# Reading a nanobody interface on an AbfB domain

The binder covers a patch of strands and adjoining loops on the AbfB domain-containing protein from Actinomycetes, including a stretch rich in valine and proline near the end of the chain. Every structure and binding effect described here comes from computation, not experiment.

Target sequence: MALPLWRSGAELPLDERVSFQVTSDGFTDRVLRHRESLARTDVIAGDSAQQDREDATFVVRRGLADPSCYSLEAANQPGSYLRHAGFRVRLDPDDGSELFDRDATFCAQPGASASSVRLASVNELDGNIRHFAEEVWVAVKGGGHDYDRPESYEADVSWQVVPALAP

Starting nanobody: QVQLQESGGGLVQPGGSLRLSCAASGLSVSLYNMSWYRQAPGKERELVATTEAFSGSTQYADSVKGRFTISRDNAKNTVSLQMNSLKPEDTAVYYCNLNNKVLGINYDYWGQGTQVTVSS

Predicted complex (target, then binder):
């Protein structure tokens, strides 16, 4: 048997369209999507409107600040990436700054359930992309904000990568 | 447009080996369960080997266990079937299949098949 590695990375399919399904119990019909430049979760499935399926579709790119990590480009808004600002996850156009690059870079790690991943911020220590009350935040387990509450945190930061709802 | 292209089929003597390959375009194979099926003349199509997305769990038909090995290469966007110790009863058209079921959607893609013939 090979010795366990301390590396906990997970791999995402580069340059491919994907969607991110919630893994939290009772909410697995929800996916990550953008609306009005904010990330949120909503119930979207194959029979949903085209616009909703497109809003839930992201292209996995090498991380803008770290090529061993990832940035998530909206498939229907080329040049715009998921990034955190004030801990809220937004969809914003790349402005070329180093701060934007770091805000938009997330490292994939194994999630709580089989085959799920969590998306760890490169510049918010211990922060992971979390759904909370249909909003999406970079949250730190046990931190000082409502979205940091430890109850269900491990499931809430664990996303199932699935084939894109709008391929 | 999704396309699956099989290759590597052909004529081989009993006891020989072949490696089938399935190249995908228009999708990432990393997101799918990947399978090889075969159909001999006059018979129903049967599952030969499968590898699950993410877990990598593999499953083989009893008739090929120990002789065939399925593998995926996400970087090349391919799935392969190494077939060793081939027998005349392995003669069939072999089909590549990619599938997943998620959010009320069945993803189910098939290649056109490649002929494998095992005979003297």
């Amino acid at each position: 048997m090979a010795l366990p590695l301390w590396r906990s990375g997970a791999e995402l399919p580069l340059d491919e369209r994907v969607s991110f399904q919630v893994t939290s119990d009772g909410f697995t019909d929800r996916v990550l999507r953008h609306r009005e430049s904010l990330a949120r979760t909503d119930v979207i499935a194959g029979d949903s409107a085209q616009q909703d399926r497109e809003d839930a579709t992201f292209v996995v790119r090498r991380g803008l600040a770290d090529p061993s990590c990832y940035s998530l480009e909206a498939a229907n808004q080329p040049g715009s990436y998921l990034r955190h600002a004030g801990f809220r996850v937004r969809l914003d156009p790349d402005d070329g700054s180093e701060l934007f690059d770091r805000d938009a870079t997330f490292c994939a790690q194994p999630g709580a359930s089989a085959s799920s991943v969590r998306l760890a911020s490169v510049n918010e220590l211990d922060g992971n992309i979390r759904h909370f009350a249909e909003e999406v935040w970079v949250a730190v387990k046990g931190g000082g904000h409502d979205y940091d509450r430890p109850e269900s945190y491990e499931a809430d930061v664990s996303w199932q990568v699935v084939p894109a709802l709008a391929p | 447009q999704v396309q699956l292209q099989e290759s590597g089929g052909g004529l081989v003597q009993p006891g020989g080996s072949l490696r089938l390959s399935c190249a995908a375009s228009g999708l990432s194979v990393s997101l799918y369960n990947m399978s090889w099926y075969r159909q001999a003349p006059g018979k129903e199509r049967e599952l030969v080997a499968t590898t699950e997305a993410f877990s990598g769990s593999t499953q083989y038909a009893d008739s090929v266990k120990g002789r065939f090995t399925i593998s995926r290469d996400n970087a090349k966007n391919t799935v392969s079937l190494q077939m060793n110790s081939l027998k005349p009863e392995d003669t069939a058209v072999y089909y590549c299949n990619l599938n997943n079921k998620v959010l009320g959607i069945n993803y189910d893609y098939w290649g056109q098949g490649t002929q494998v013939t095992v005979s003297s």

Residues are numbered sequentially along each chain, not by an antibody scheme. At the start, the binder's L31, Y32 and Y107 gather around target P163, and its L103 rests against target Q21, D29, V31 and L165. Each step modifies the reference, meaning the best design so far.

## 1. N100R

What does arginine do in place of N100 in the binder's CDR3? N100R outperforms the starting design in silico and becomes the reference. Asparagine only grazes target P163, whereas arginine hydrogen-bonds to the backbone of target V161 and lies against V162. Its length probably lets it reach a backbone carbonyl while its aliphatic stem covers the valine.

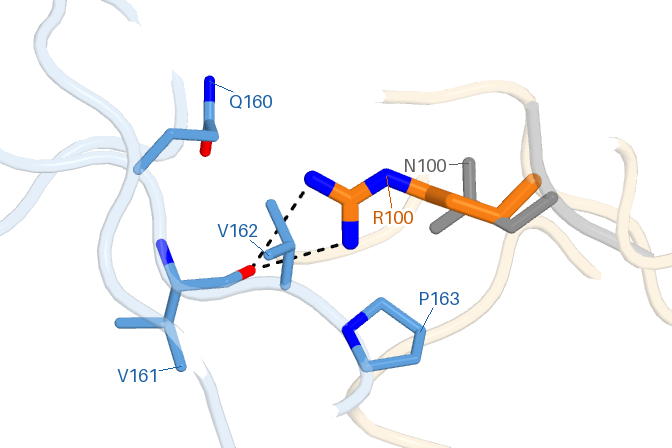
N100R, with the old side chain gray, the new one orange, and target Q160, V161, V162 and P163 blue. Each close-up shows one of several predicted models, with close polar atoms joined by dashes; the description keeps to bonds found in a majority of the models.

## 2. E52T

Does replacing the binder's E52 with threonine in CDR2 matter? The variant runs about level with the reference in silico and is not kept. Neither residue makes lasting contact with the target, which may explain why losing the charge changes so little.

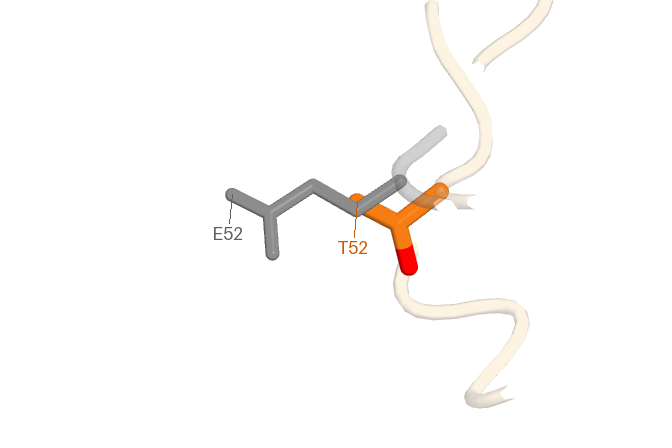
E52T, with no target residue near enough to be drawn.

## 3. L103N

Can asparagine stand in for L103 in the binder's CDR3? L103N underperforms by a wide margin in silico and is dropped. Leucine sits against target Q21, D29, V31 and L165, with a backbone-to-backbone hydrogen bond to G46. The variant yields no reliable binding pose, so its contacts are unknown, but a short amide is plausibly a poor match for the nonpolar V31 and L165.

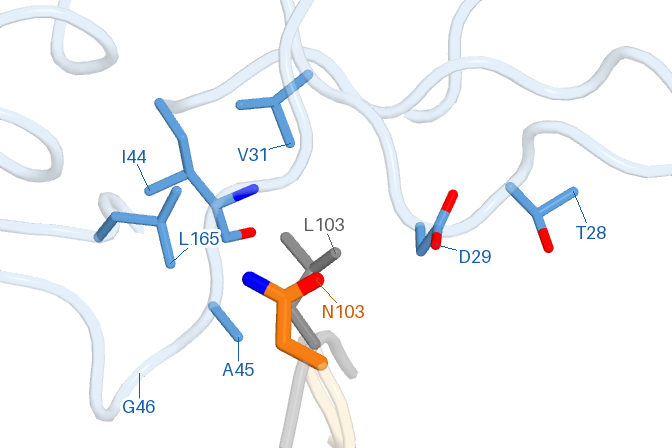
L103N overlaid on the earlier design's pose, beside target D29, V31, G46 and L165.

## 4. M34A and S55G

What follows from shrinking two binder residues, with M34A in CDR1 and S55G in CDR2? Together they outperform the reference in silico, and both are carried forward. Position 34 has no persistent target contact before or after. Serine 55 brushes target A114 and S115, and glycine gives that up. The contacts do not explain the gain, and neither substitution can be credited alone.

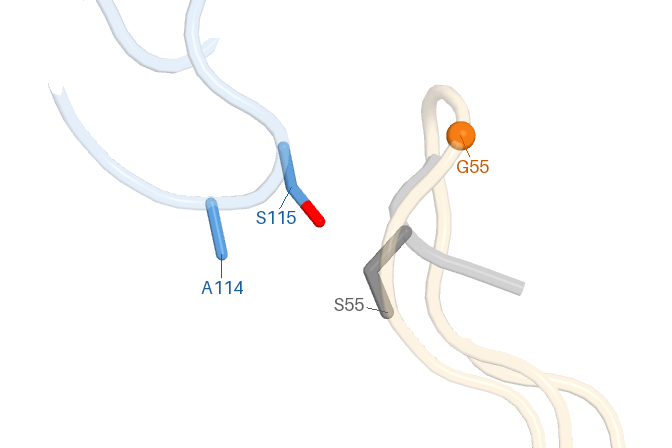
S55G beside target A114 and S115.

## 5. L103V

How does the smaller, still nonpolar valine fare at binder position 103? In silico, L103V underperforms, so leucine stays. The backbone bond to target G46 survives, but the side chain trades target Q21, V31 and L165 for D29 and A45. Valine seems too short to reach the hydrophobic pair.

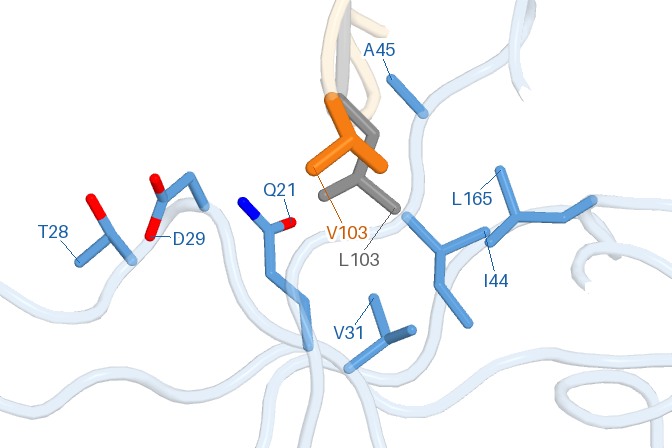
L103V among target Q21, D29, V31, A45 and L165.

## 6. L31Q and V102L

What if the binder takes L31Q in CDR1 along with V102L in CDR3? The pair underperforms severely in silico and is discarded. In the reference, L31 covers target P13, V18 and P163, while V102 meets target V162. The variant cannot be placed with confidence. A polar group on a nonpolar patch could be responsible, as could crowding at 102; this step cannot separate them.

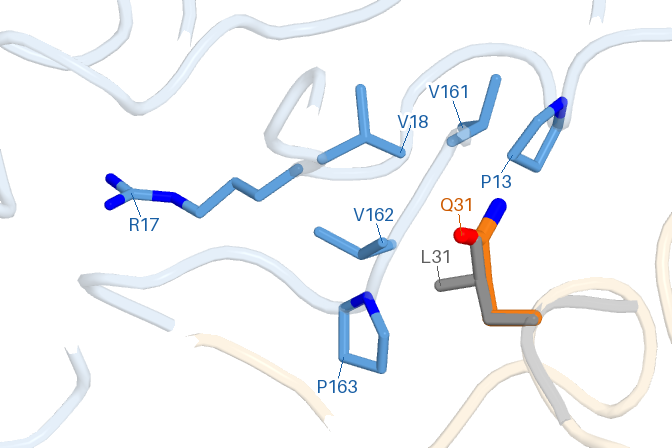
L31Q superimposed on the earlier design's pose, near target P13, V18 and P163.

## 7. R100N

What happens when binder position 100 returns to asparagine? The reversion underperforms in silico, and arginine remains. Hydrogen bonds to target Q160 and the V161 backbone disappear, as does packing on V162, leaving a glancing contact with P163.

Elsewhere, binder A53 loses its backbone bond to target S115, and binder L103 leaves target V31 and picks up A45. Binder I105 gains target L165, and binder Y107 bonds to the target's A164 backbone. These gains evidently fall short, suggesting that arginine helps seat the whole interface.

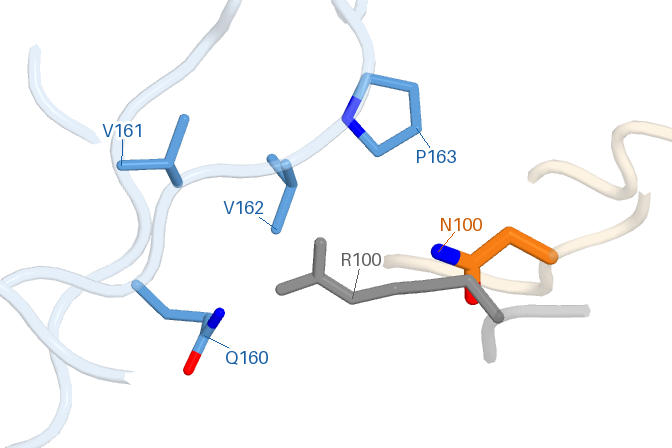
R100N alongside target Q160, V161, V162 and P163.

## 8. F54M

How does methionine compare with the binder's F54 in CDR2? F54M outperforms in silico and becomes the new reference. Phenylalanine touches target P13, S115 and V161; methionine keeps only V161, while binder L31 gains target V162. A flexible chain may let neighbouring residues settle better than a rigid ring does, though the contacts alone do not establish this.

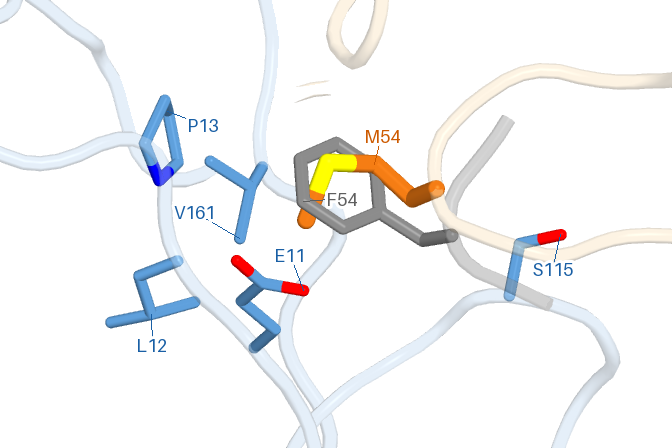
F54M near target P13, S115 and V161.

## 9. L103F

How does an aromatic ring fare at binder position 103? L103F underperforms the reference in silico and is set aside. Phenylalanine retains all of leucine's contacts and adds target D29 and A45, while binder R100 picks up target P163. No lost contact accounts for the result; the ring may simply fit the site less comfortably.

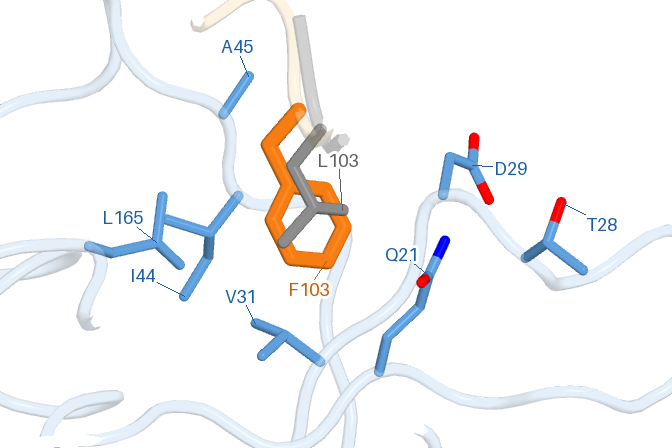
L103F among target Q21, D29, V31, A45 and L165.

## 10. L103Q

And glutamine at the same binder position? L103Q underperforms heavily in silico, leaving the reference unchanged. Glutamine hydrogen-bonds to target Q21 and the backbones of D29 and I44, lies against D29, V31 and L165, and preserves the G46 backbone bond. Burying an amide costs it its bonds to water, and the new ones probably fail to repay both that and the loss of leucine's nonpolar surface.

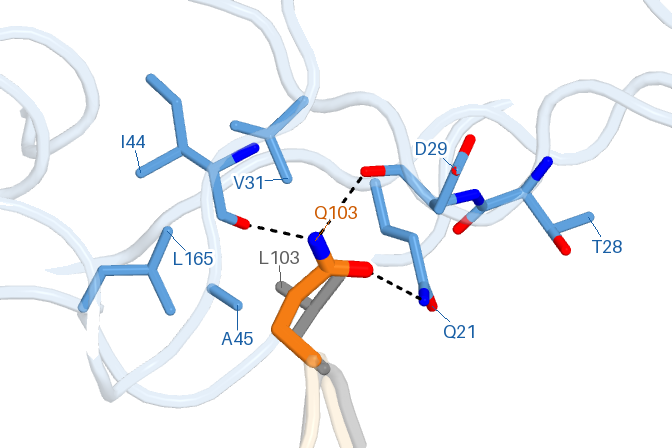
L103Q with target Q21, D29, V31, I44 and L165.

## 11. R100H and L103I

What comes of combining R100H and L103I in the binder's CDR3? This variant greatly underperforms in silico, and neither substitution is kept. Histidine rests on target V162 and P163 but lacks arginine's hydrogen bonds. Isoleucine keeps target Q21 and the G46 bond, yet exchanges V31 and L165 for D29 and A45, much as valine does.

Binder V102, I105 and Y107 gain contacts with target P163, L165 and the A164 backbone, respectively. Either substitution, or both, could cause the decline.

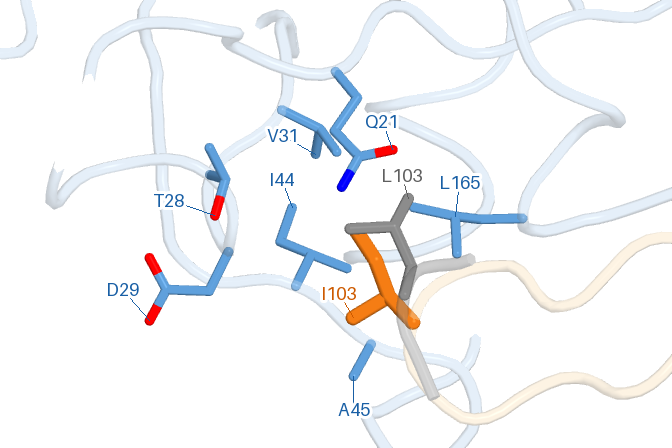
L103I beside target Q21, D29, V31, A45 and L165.

## 12. L31F

What does phenylalanine do at binder position 31 in CDR1? In silico, L31F underperforms sharply, so leucine is retained. Leucine spans target P13, V18, V161, V162 and P163. The ring keeps all but V161, and binder S28 loses target E16. These modest changes only partly explain so large a drop; the extra bulk may push CDR1 out of place.

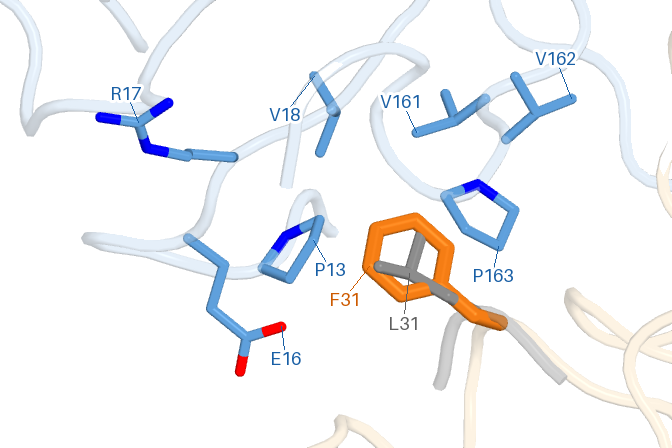
L31F near target P13, E16, V18, V161 and P163.

## 13. S28G

What is the effect of S28G in the binder's CDR1? It neither outperforms nor underperforms appreciably in silico, and the reference keeps serine. Serine leans on target E16, which glycine only skims. That contact appears to matter little, so its loss is unlikely to explain the previous step.

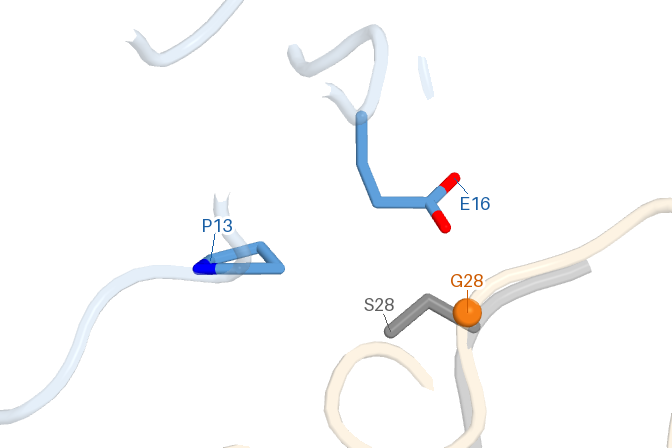
S28G beside target P13 and E16.

## 14. L31V and Y107L

How does the binder respond to L31V in CDR1 plus Y107L in CDR3? The combination underperforms in silico and is not adopted. Valine holds only target P163 from leucine's broad patch, while position 107 touches P163 with either side chain. Binder R100 gains target P163, and binder A53 loses its bond to target S115. Reduced coverage at 31 is a plausible cause, but Y107L may also contribute.

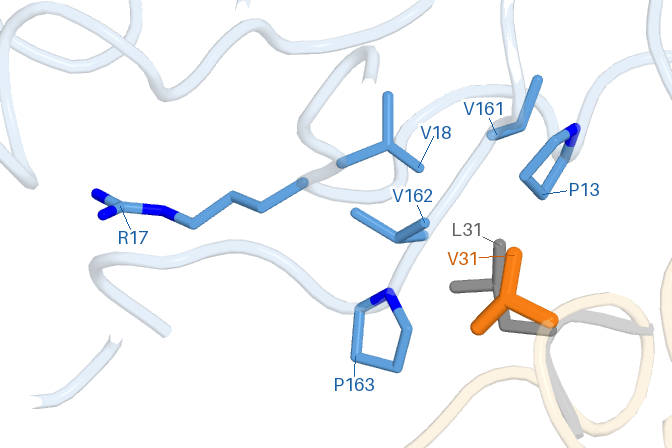
L31V with target P13, V18, V161, V162 and P163.

## 15. G55D

What about aspartate at binder position 55 in CDR2? G55D underperforms in silico, so glycine stays. Aspartate presses against target S115, which glycine scarcely reaches, but adds no hydrogen bond. An unpartnered charge or lost backbone freedom could explain the cost.

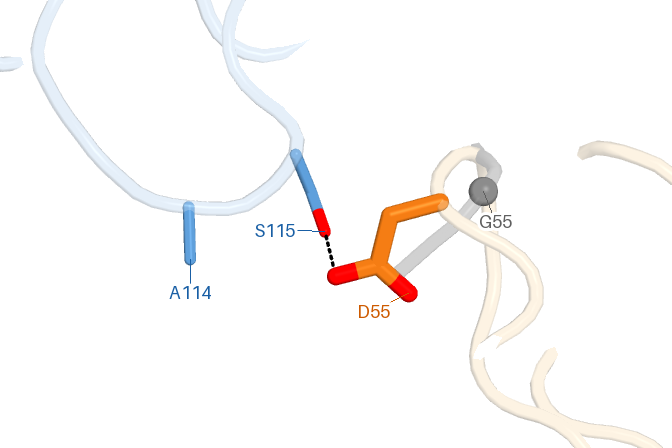
G55D next to target A114 and S115.

## What this target wants

The best design is the reference from step 8, carrying M34A, F54M, S55G and N100R. It far outperforms the start in silico, and its interface is predicted with confidence.

Final nanobody: QVQLQESGGGLVQPGGSLRLSCAASGLSVSLYNASWYRQAPGKERELVATTEAMGGSTQYADSVKGRFTISRDNAKNTVSLQMNSLKPEDTAVYYCNLNRKVLGINYDYWGQGTQVTVSS

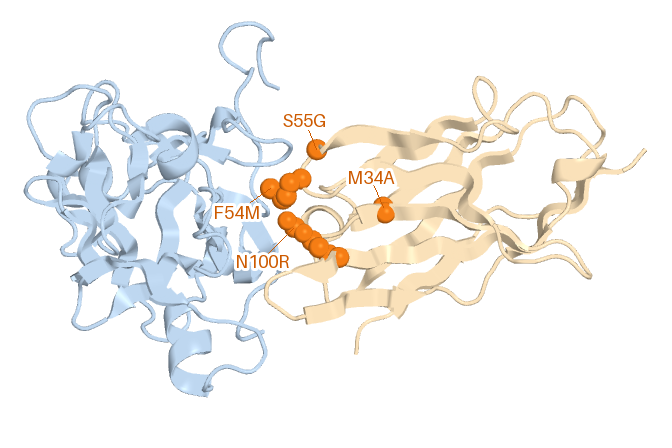
The final complex, with the target pale blue, the binder pale orange and the side chains changed from the start as orange spheres.

The predictions favor leucine at two binder positions. L103 reaches target Q21, V31 and L165 while its backbone bonds to G46, and smaller, aromatic and polar replacements all do worse. L31 covers target P13, V18 and V161 through P163. Phenylalanine is strongly disfavored there, while valine and glutamine are tested only in pairs, both unfavorable.

At binder position 100, the predictions favor arginine, long enough to hydrogen-bond to target Q160 and the V161 backbone. In CDR2 they prefer flexible methionine at 54 and glycine over aspartate at 55, with the backbones of binder A53 and G56 bonding to target S115. Binder Y32, V102, I105 and Y107 complete the packing, though none is tested alone, and positions 28 and 52 tolerate the substitutions tried.

The changes to avoid are shortening residue 100, putting rings or amides in place of the two leucines, and adding contacts at the expense of fit.